Researcher: The target is a bacterial cyclic nucleotide-binding domain-containing protein.

Target sequence: MLEKQLAPASPDPEKELVDFIINLPLFEFLEKEDLFEVAVRMNFVDLDPGEVLFREWDRADFVCFIESGELDVTKKTGPDSSEVMATLRRGRSIGEMSIINNFPRSSTVVARSRVRLAVFPRSAFEDILEKKADIGISILKGLATLLSINLKKASNRLADNMLPMG

Starting minibinder: MEERREEEERQRRRIIRLLEDVVKQVIEQQQVLFLIFEIIRKLPERGNDDEVKELNEIVGDMFEVNGEVMMEVFKLMKKIRR

Backbone model:
Amino acid sequence: MLEKQLAPASPDPEKELVDFIINLPLFEFLEKEDLFEVAVRMNFVDLDPGEVLFREWDRADFVCFIESGELDVTKKTGPDSSEVMATLRRGRSIGEMSIINNFPRSSTVVARSRVRLAVFPRSAFEDILEKKADIGISILKGLATLLSINLKKASNRLADNMLPMG
Amino acid sequence: MEERREEEERQRRRIIRLLEDVVKQVIEQQQVLFLIFEIIRKLPERGNDDEVKELNEIVGDMFEVNGEVMMEVFKLMKKIRR
């Protein structure tokens, strides 16, 4: 779990989480009622600018989603230097495969601005699979669909850059 | 002449990065396929469960996409070596 302080509770934190996650691709196959089962197992977390969400090679046991702000995905280029590989914004997920596997983080992620994240632990997904199997299956549908779309996009970008070689 | 060579080398590095990204995603998706199969196997028996059938269809599509992408990766690797 993150070492940072949990965000202050809102008057209806479950509704706030549902209103955010209803549009996320991972939960595309869930009915609105089922989203409450996911939301009760999530928390908002805030990061200040410059704060590190996680480092390359850290153990990965949660997925998170950007509710507001910007995160930089970085890679080390030297002992005291790093390169920003991507900037992620509202609606993006980080580490969606971590709900199902234990692979270490592949990059260091740092807050560029003040960031609010919705955090979903792998243990929460495992609990859902055990107790609410239909909801767990719907999340797996979302994961598989999202990964297939992302792979098709990456393949298309590669092909587009290779057309002149053709 | 040197500007064109440097531009070509930058383009080559970008293509290699895109290729590495695609290979990484294929490997990750193979791992997801195995994990989803294990999860389905451990679920209580749900033979004609529509939700399990739809998941299996999506997983099958994922496998097909992996195969198509790997064919394209293989073709590109042959071009780069020439």
């Amino acid at each position: 779990m993150l070492e940072k302080q949990l965000a202050p509770a809102s008057p209806d934190p479950e509704k706030e989480l549902v209103d955010f996650i209803i549009n996320l691709p991972l939960f595309e196959f869930l009915e609105k009622e089922d989203l409450f089962e996911v939301a009760v197992r999530m928390n908002f977390v805030d990061l200040d600018p410059g704060e590190v969400l996680f480092r390359e090679w850290d153990r990965a046991d949660f997925v998170c989603f950007i509710e507001s702000g910007e995160l930089d995905v970085t890679k080390k280029t030297g002992p005291d230097s790093s390169e920003v590989m991507a900037t992620l914004r509202r609606g993006r997920s980080i580490g969606e495969m971590s709900i199902i596997n234990n692979f270490p983080r592949s990059s260091t992620v740092v807050a560029r601005s003040r960031v609010r994240l919705a955090v979903f632990p792998r243990s929460a997904f495992e609990d859902i699979l055990e107790k609410k199997a239909d909801i767990g299956i719907s999340i797996l549908k979302g994961l598989a669909t999202l990964l297939s779309i992302n792979l098709k996009k990456a393949s298309n970008r590669l092909a587009d850059n290779m057309l002149p070689m053709g | 002449m040197e500007e064109r060579r440097e531009e070509e080398e930058r383009q080559r590095r970008r293509i290699i990065r895109l290729l590495e990204d695609v290979v990484k995603q294929v490997i990750e998706q193979q791992q997801v396929l195995f994990l989803i199969f294990e999860i389905i196997r451990k679920l209580p028996e749900r033979g004609n469960d529509d939700e399990v059938k739809e998941l299996n269809e999506i997983v099958g599509d994922m496998f097909e996409v992996n195969g198509e992408v790997m064919m394209e990766v293989f073709k590109l690797m042959k071009k780069i070596r020439r």

Modeller: All structures and binding outcomes here are computed, not measured.

Researcher: Is binding preserved with Gln25Ile/Leu55Tyr? The binder's Gln25 grazes target Asn150, Leu151 and Ala154, while Leu55 rests against target Ile137, Leu140 and Lys141.

Modeller: No, predicted binding falls sharply, and no reliable complex emerges. Tyrosine may be too bulky for the leucine's site, though either substitution could be responsible.

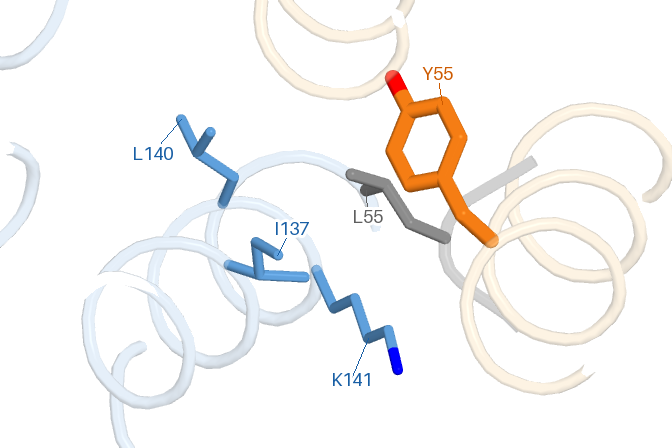
Leu55Tyr beside target Ile137, Leu140 and Lys141, with the old side chain gray, the new one orange and target residues blue. Here and below, any dashes link polar atoms that lie close in one sampled model; the description keeps to bonds found in a majority of the models.

Researcher: Does Val32Thr/Leu76Ser loosen the hold? Val32 touches target Met97 and Leu147, and Leu76 touches target Leu158 and Met162.

Modeller: No, the modelled hold becomes firmer, and this candidate becomes the parent. Thr32 keeps valine's contacts, adds target Ile100 and hydrogen-bonds to target Asn101. Ser76 retains only Met162, which binder Lys79 now also meets. Threonine plausibly helps by adding a hydroxyl within valine's shape.

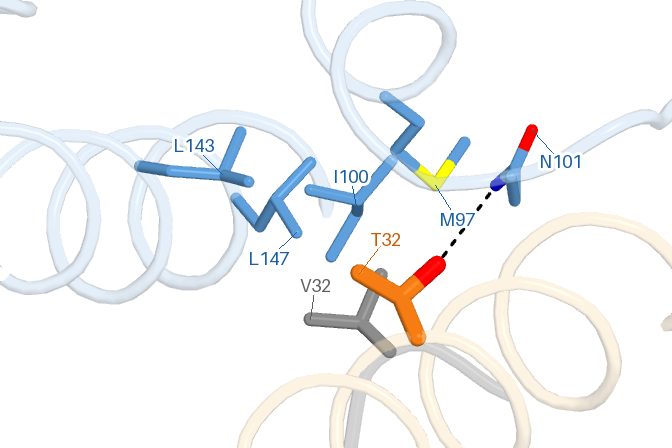
Val32Thr with target Met97, Ile100, Asn101 and Leu147.

Researcher: What affinity change is expected for Lys24Ile/Gln25Asn? Lys24 sits near the like-charged target Lys75, and Gln25 skims target Asn150, Leu151 and Ala154.

Modeller: None to speak of, so the parent stays. Ile24 makes no lasting contact and Asn25 only brushes Leu151. Both positions seem peripheral.

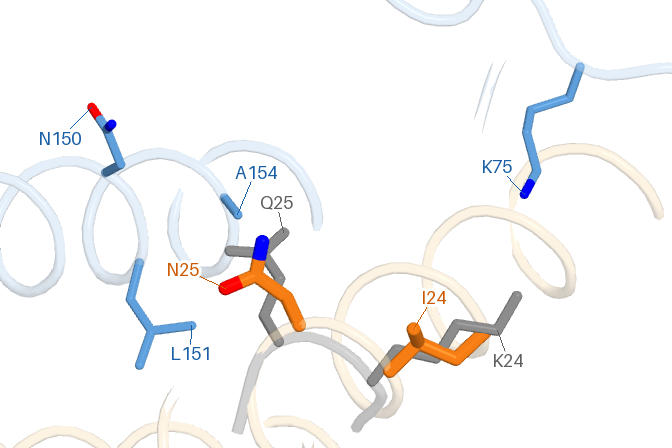
Lys24Ile/Gln25Asn near target Lys75, Asn150, Leu151 and Ala154.

Researcher: Which way does binding move with Gln11Glu/Thr32Asp/Leu55Tyr? Gln11 grazes target Asn161, Pro164 and Met165. Thr32 has its hydrogen bond to target Asn101, and Leu55 lies against target Ile137, Leu140 and Lys141.

Modeller: Steeply downward in the prediction, with no dependable binding arrangement. Tyr55 is again a suspect, but aspartate among the target's Met97, Ile100 and Leu147 could also be costly, since it would bury a charge.

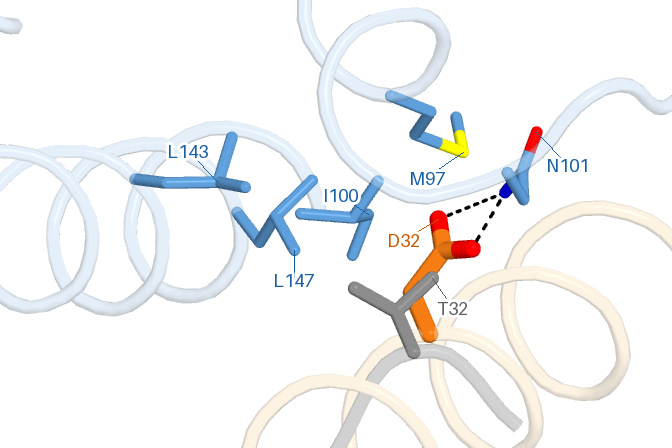
Thr32Asp with target Met97, Ile100, Asn101 and Leu147.

Researcher: Does binding survive Ile15Met/Leu43Asp/Ile58Thr? On the target, Ile15 meets Asn161, Met162 and Met165, the loop residue Leu43 meets Ile137, and Ile58 meets Lys141 and Ala144.

Modeller: It is predicted to weaken. Met15 loses Met165, Asp43 leaves the interface, and Thr58 keeps only Ala144. The salt bridge from binder Glu51 to Lys141 also goes. Losing hydrophobic cover at several sites is a likely cause.

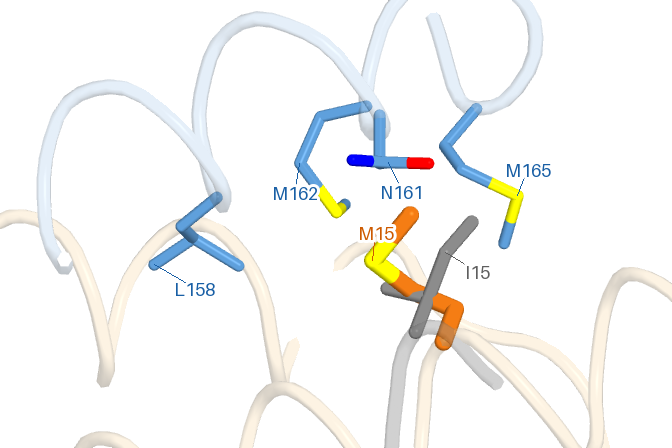
Ile15Met beside target Asn161, Met162 and Met165.

Researcher: Does Ile15Leu/Leu18Phe/Leu35Thr reduce the hold? Ile15 has those same partners, Leu18 touches target Leu158 and Asn161, and Leu35 touches target Ile100 and Asn101.

Modeller: No, the computed hold strengthens, making this the new parent. Leu15 keeps Asn161 and Met165. Phe18 extends to target Arg157, while Thr35 keeps Ile100 and forms a second hydrogen bond to Asn101. The broader ring and the added polar pairing may both help, but their shares can't be separated.

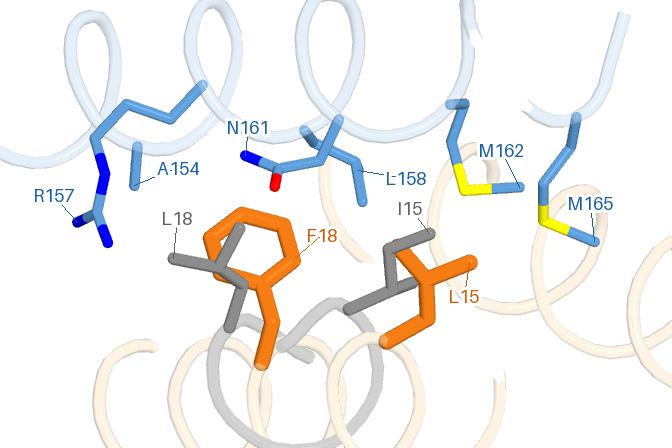
Ile15Leu/Leu18Phe along target Arg157, Leu158, Asn161 and Met165.

Researcher: What is the expected affinity change for Glu54Arg/Leu55Asn/Asn66His? Glu54 forms a salt bridge with target Lys141, Leu55 contacts target Leu140 and Lys141, and Asn66 contacts target Leu151.

Modeller: A decrease. Arg54 loses the bridge, Asn55 hydrogen-bonds to Lys141 but gives up Leu140, and His66 stays on Leu151. Either the charge reversal or the lost hydrophobic contact could explain it.

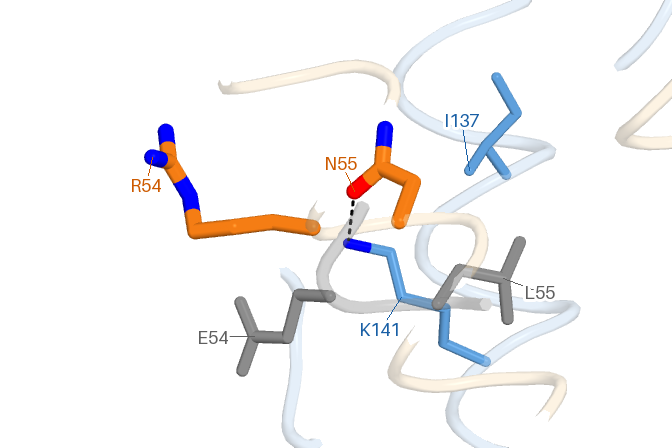
Glu54Arg/Leu55Asn near target Ile137 and Lys141, with the old binder overlaid on the new pose.

Researcher: Where does Glu28Leu/Val52Asn take binding? Glu28 lies against target Met97 and Phe103, and Val52 just reaches target Ile137.

Modeller: Downward, by prediction. Leu28 keeps both partners, while Asn52 has no stable contact. In the binder's loop, Arg46 loses its contact with Ile137 and its salt bridge to target Asp134, so a disturbed loop may be responsible.

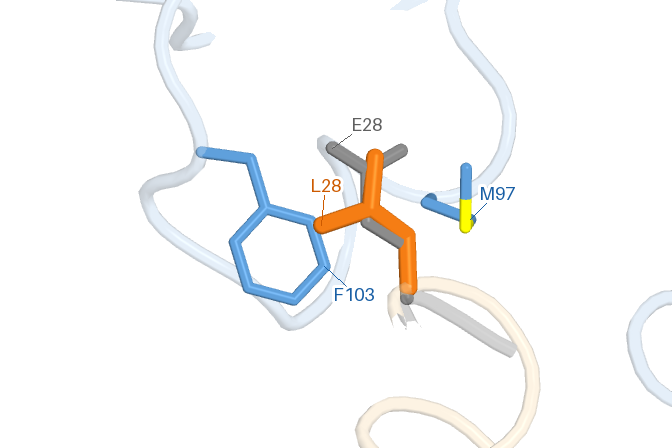
Glu28Leu beside target Met97 and Phe103.

Researcher: Is binding maintained with Glu28Trp/Leu55Asp? Glu28 again starts against target Met97 and Phe103, and Leu55 against target Leu140 and Lys141.

Modeller: No, predicted binding is greatly reduced. Trp28 spreads onto target Pro104 and Ser106, but Asp55 retains only Lys141. Tyrosine, asparagine and aspartate at 55 have all accompanied losses, suggesting that the site needs leucine's size and nonpolar character, though none appears alone.

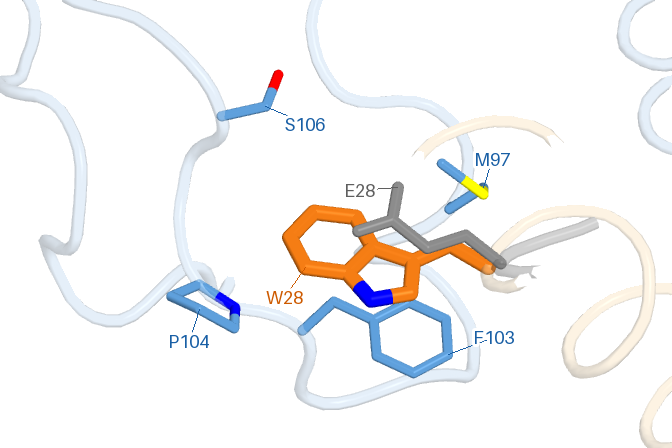
Glu28Trp with target Met97, Phe103, Pro104 and Ser106.

Researcher: Does Leu19Trp/Glu28Ser weaken the hold? Leu19 only brushes target Leu158, while Glu28 spans target Met97 and Phe103.

Modeller: Yes, the modelled hold is reduced. Trp19 settles against Leu158, but Ser28 loses Phe103, and binder Ser76 comes away from target Met162. Serine may be too short, or tryptophan may nudge the helices out of place.

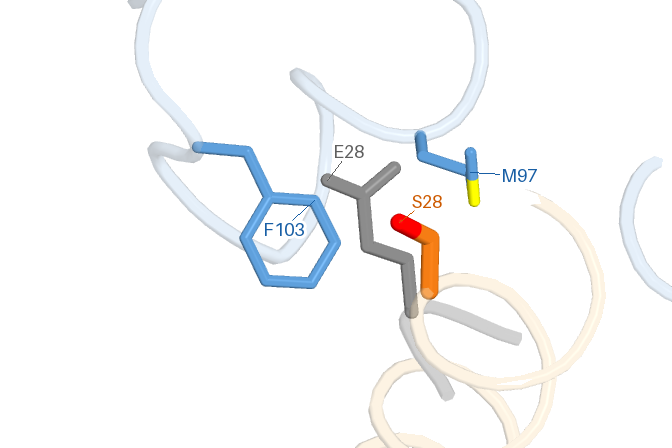
Glu28Ser beside target Met97 and Phe103.

Researcher: What affinity change is expected from Arg4Asp/Glu54Arg? Arg4 has no regular target partner, and Glu54 pairs with target Lys141.

Modeller: Essentially none. Asp4 stays out of contact, and Arg54 only grazes Lys141. That salt bridge seems dispensable, which shifts suspicion for the earlier loss with Arg54 toward Asn55 or His66.

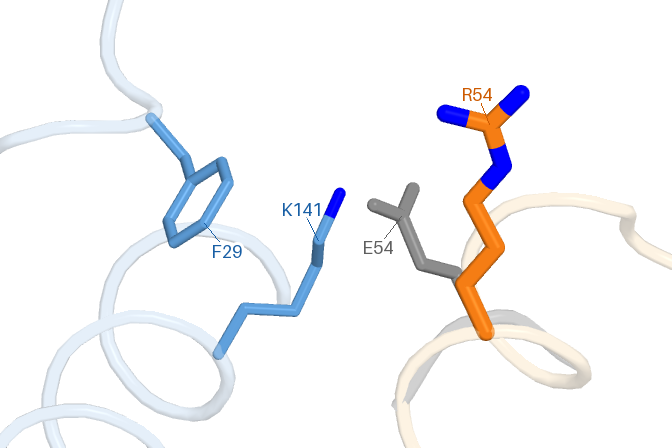
Glu54Arg near target Phe29 and Lys141.

Researcher: Which direction does binding take with Phe18Asp/Thr35Phe/Val69Ile? Phe18 covers target Arg157, Leu158 and Asn161, Thr35 hydrogen-bonds to target Asn101, and Val69 touches target Leu151.

Modeller: The prediction moves downward. Asp18 makes only a hydrogen bond to Asn161. Phe35 reaches target Phe103 but has no hydroxyl for Asn101, and Ile69 adds target Ser155. The new contacts apparently don't repay the loss of the ring at 18 and the hydroxyl at 35.

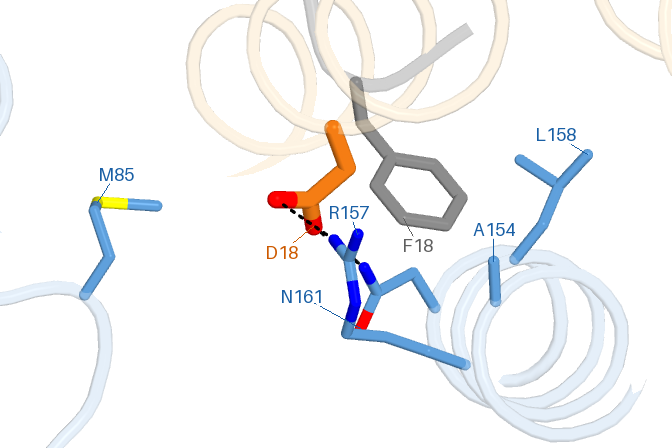
Phe18Asp beside target Arg157, Leu158 and Asn161.

Researcher: Is binding preserved with Gln29Ile/Met62Val? Both residues touch target Leu147, and Met62 also meets target Ser148.

Modeller: Preserved and greatly improved in the prediction, so this becomes the parent. Ile29 contacts target Met97, Leu147 and Leu151, Val62 keeps methionine's partners, and binder Glu72 gains a hydrogen bond to target Ser155. Isoleucine probably suits this hydrophobic patch better than a polar amide, although the compact valine may contribute too.

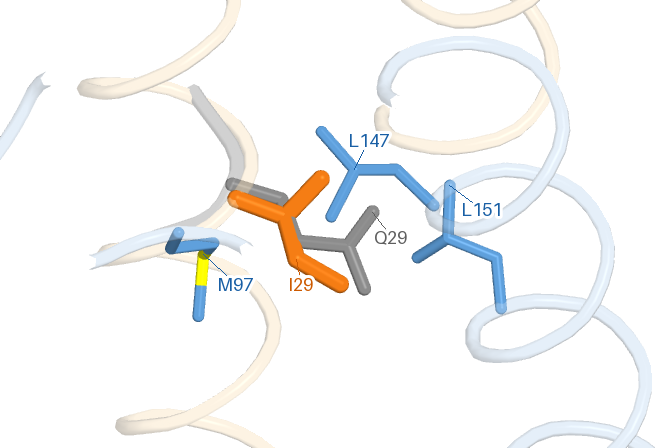
Gln29Ile among target Met97, Leu147 and Leu151.

Researcher: Does Ile29Met/Leu43Val lessen the hold? Ile29 sits among those three hydrophobic residues, and Leu43 rests on target Ile137.

Modeller: Yes, the computed hold drops sharply. Met29 keeps its partners and adds target Asn150, and Val43 still reaches Ile137. However, binder Ile36 shifts from target Leu140 to Leu143, and binder Arg46 loses its bridge to target Asp134. Flexible methionine or shorter valine may alter the fit, but the contacts don't fully explain so large a fall.

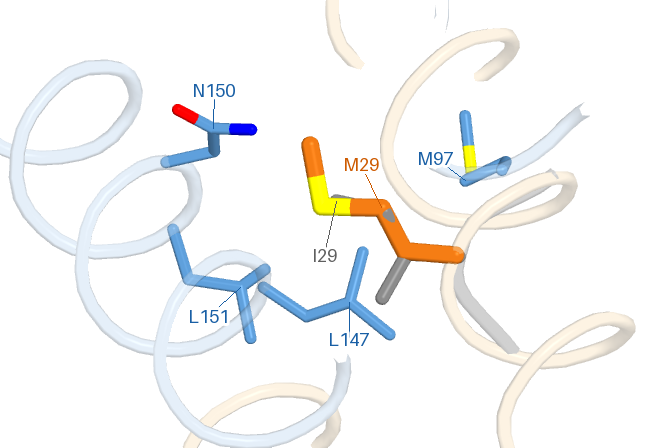
Ile29Met with target Met97, Leu147, Asn150 and Leu151.

Researcher: What is the expected effect on affinity of Gln25Glu/Glu28Lys? Gln25 skims target Asn150 and Ala154, and Glu28 contacts target Met97 and Phe103.

Modeller: Little or none. Glu25 just brushes Met97, and Lys28 keeps both contacts. Since leucine, tryptophan and serine at 28 all came with losses, a long, flexible chain may matter more than the sign of its charge, though each had a companion substitution.

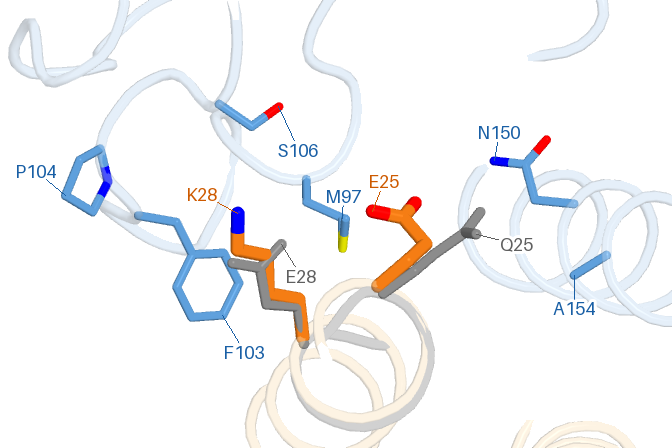
Gln25Glu/Glu28Lys near target Met97, Phe103, Asn150 and Ala154.

Researcher: How does binding move with Gln11Leu/Ile80Val? Gln11 has no persistent contact in this parent, and Ile80 touches target Met162.

Modeller: Predicted binding stays flat. Leu11 finds no partner and Val80 still reaches Met162, so isoleucine's extra carbon seems unnecessary.

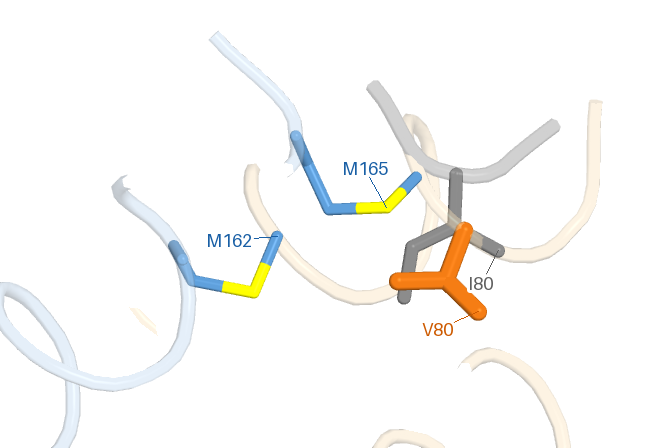
Ile80Val beside target Met162 and Met165.

Researcher: Is binding retained with Val22Leu/Val69Leu? Val22 grazes target Ala154, and Val69 lies against target Leu151.

Modeller: Yes, it is predicted to be essentially unchanged. Leu22 engages Ala154 and target Leu158, while Leu69 trades Leu151 for target Ser155, and binder Glu72 loses its hydrogen bond there. The gains and losses may cancel.

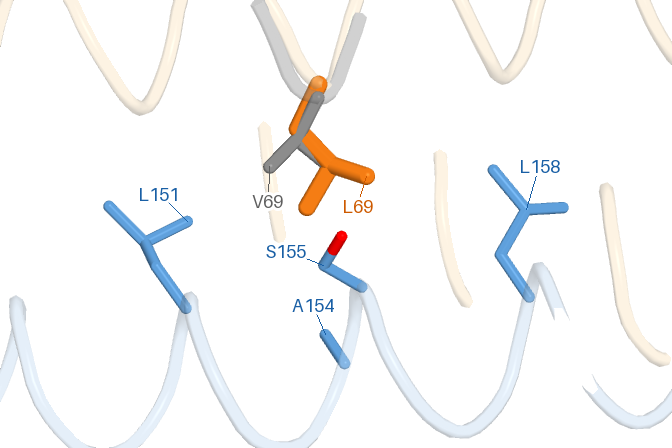
Val69Leu near target Leu151, Ala154, Ser155 and Leu158.

Researcher: Which design is best overall?

Modeller: The parent carrying Ile15Leu/Leu18Phe/Gln29Ile/Val32Thr/Leu35Thr/Met62Val/Leu76Ser. It is predicted to bind far better than the starting design, with a confidently modelled interface.

Final sequence: MEERREEEERQRRRLIRFLEDVVKQVIEIQQTLFTIFEIIRKLPERGNDDEVKELNEIVGDVFEVNGEVMMEVFKSMKKIRR

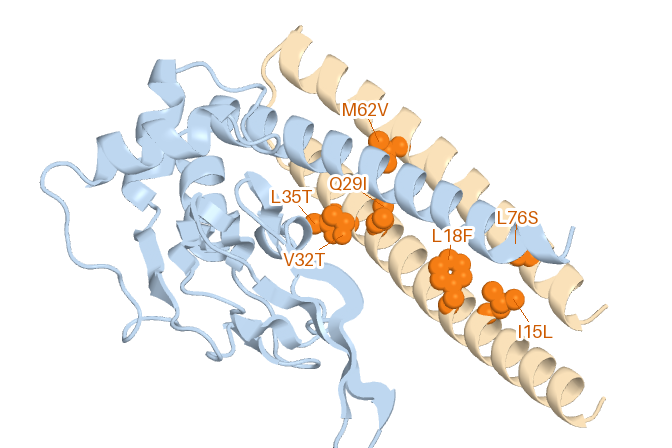
The final complex, with the target pale blue, the binder pale orange and side chains that differ from the start as orange spheres.

Researcher: What does this target want from a binder?

Modeller: The predictions favor two helices covering a long hydrophobic surface, though paired and triple substitutions leave individual credit uncertain. At the center, they favor binder Ile29 and Val62 around target Leu147, with Thr32 and Thr35 each offering a methyl group to the hydrophobic surface and a hydroxyl to target Asn101.

At one end, binder Leu43, Leu55 and Ile58, alongside Ile36 and Ile39, supply aliphatic cover from target Ile137 to Ala144, and Arg46 pairs with target Asp134. At the other, binder Phe18 covers target Arg157, Leu158 and Asn161, while Leu15 meets target Met165. Binder position 28 appears to suit a long, charged chain, whereas 4, 11, 24, 54 and 80 tolerate the substitutions tried.

The predictions argue against aspartate at binder positions 18, 32, 43 or 55, polar or aromatic replacements for Leu55, phenylalanine at 35, and even the conservative-looking Ile29Met/Leu43Val. Larger side chains that merely add contacts bring no dependable gain in predicted binding.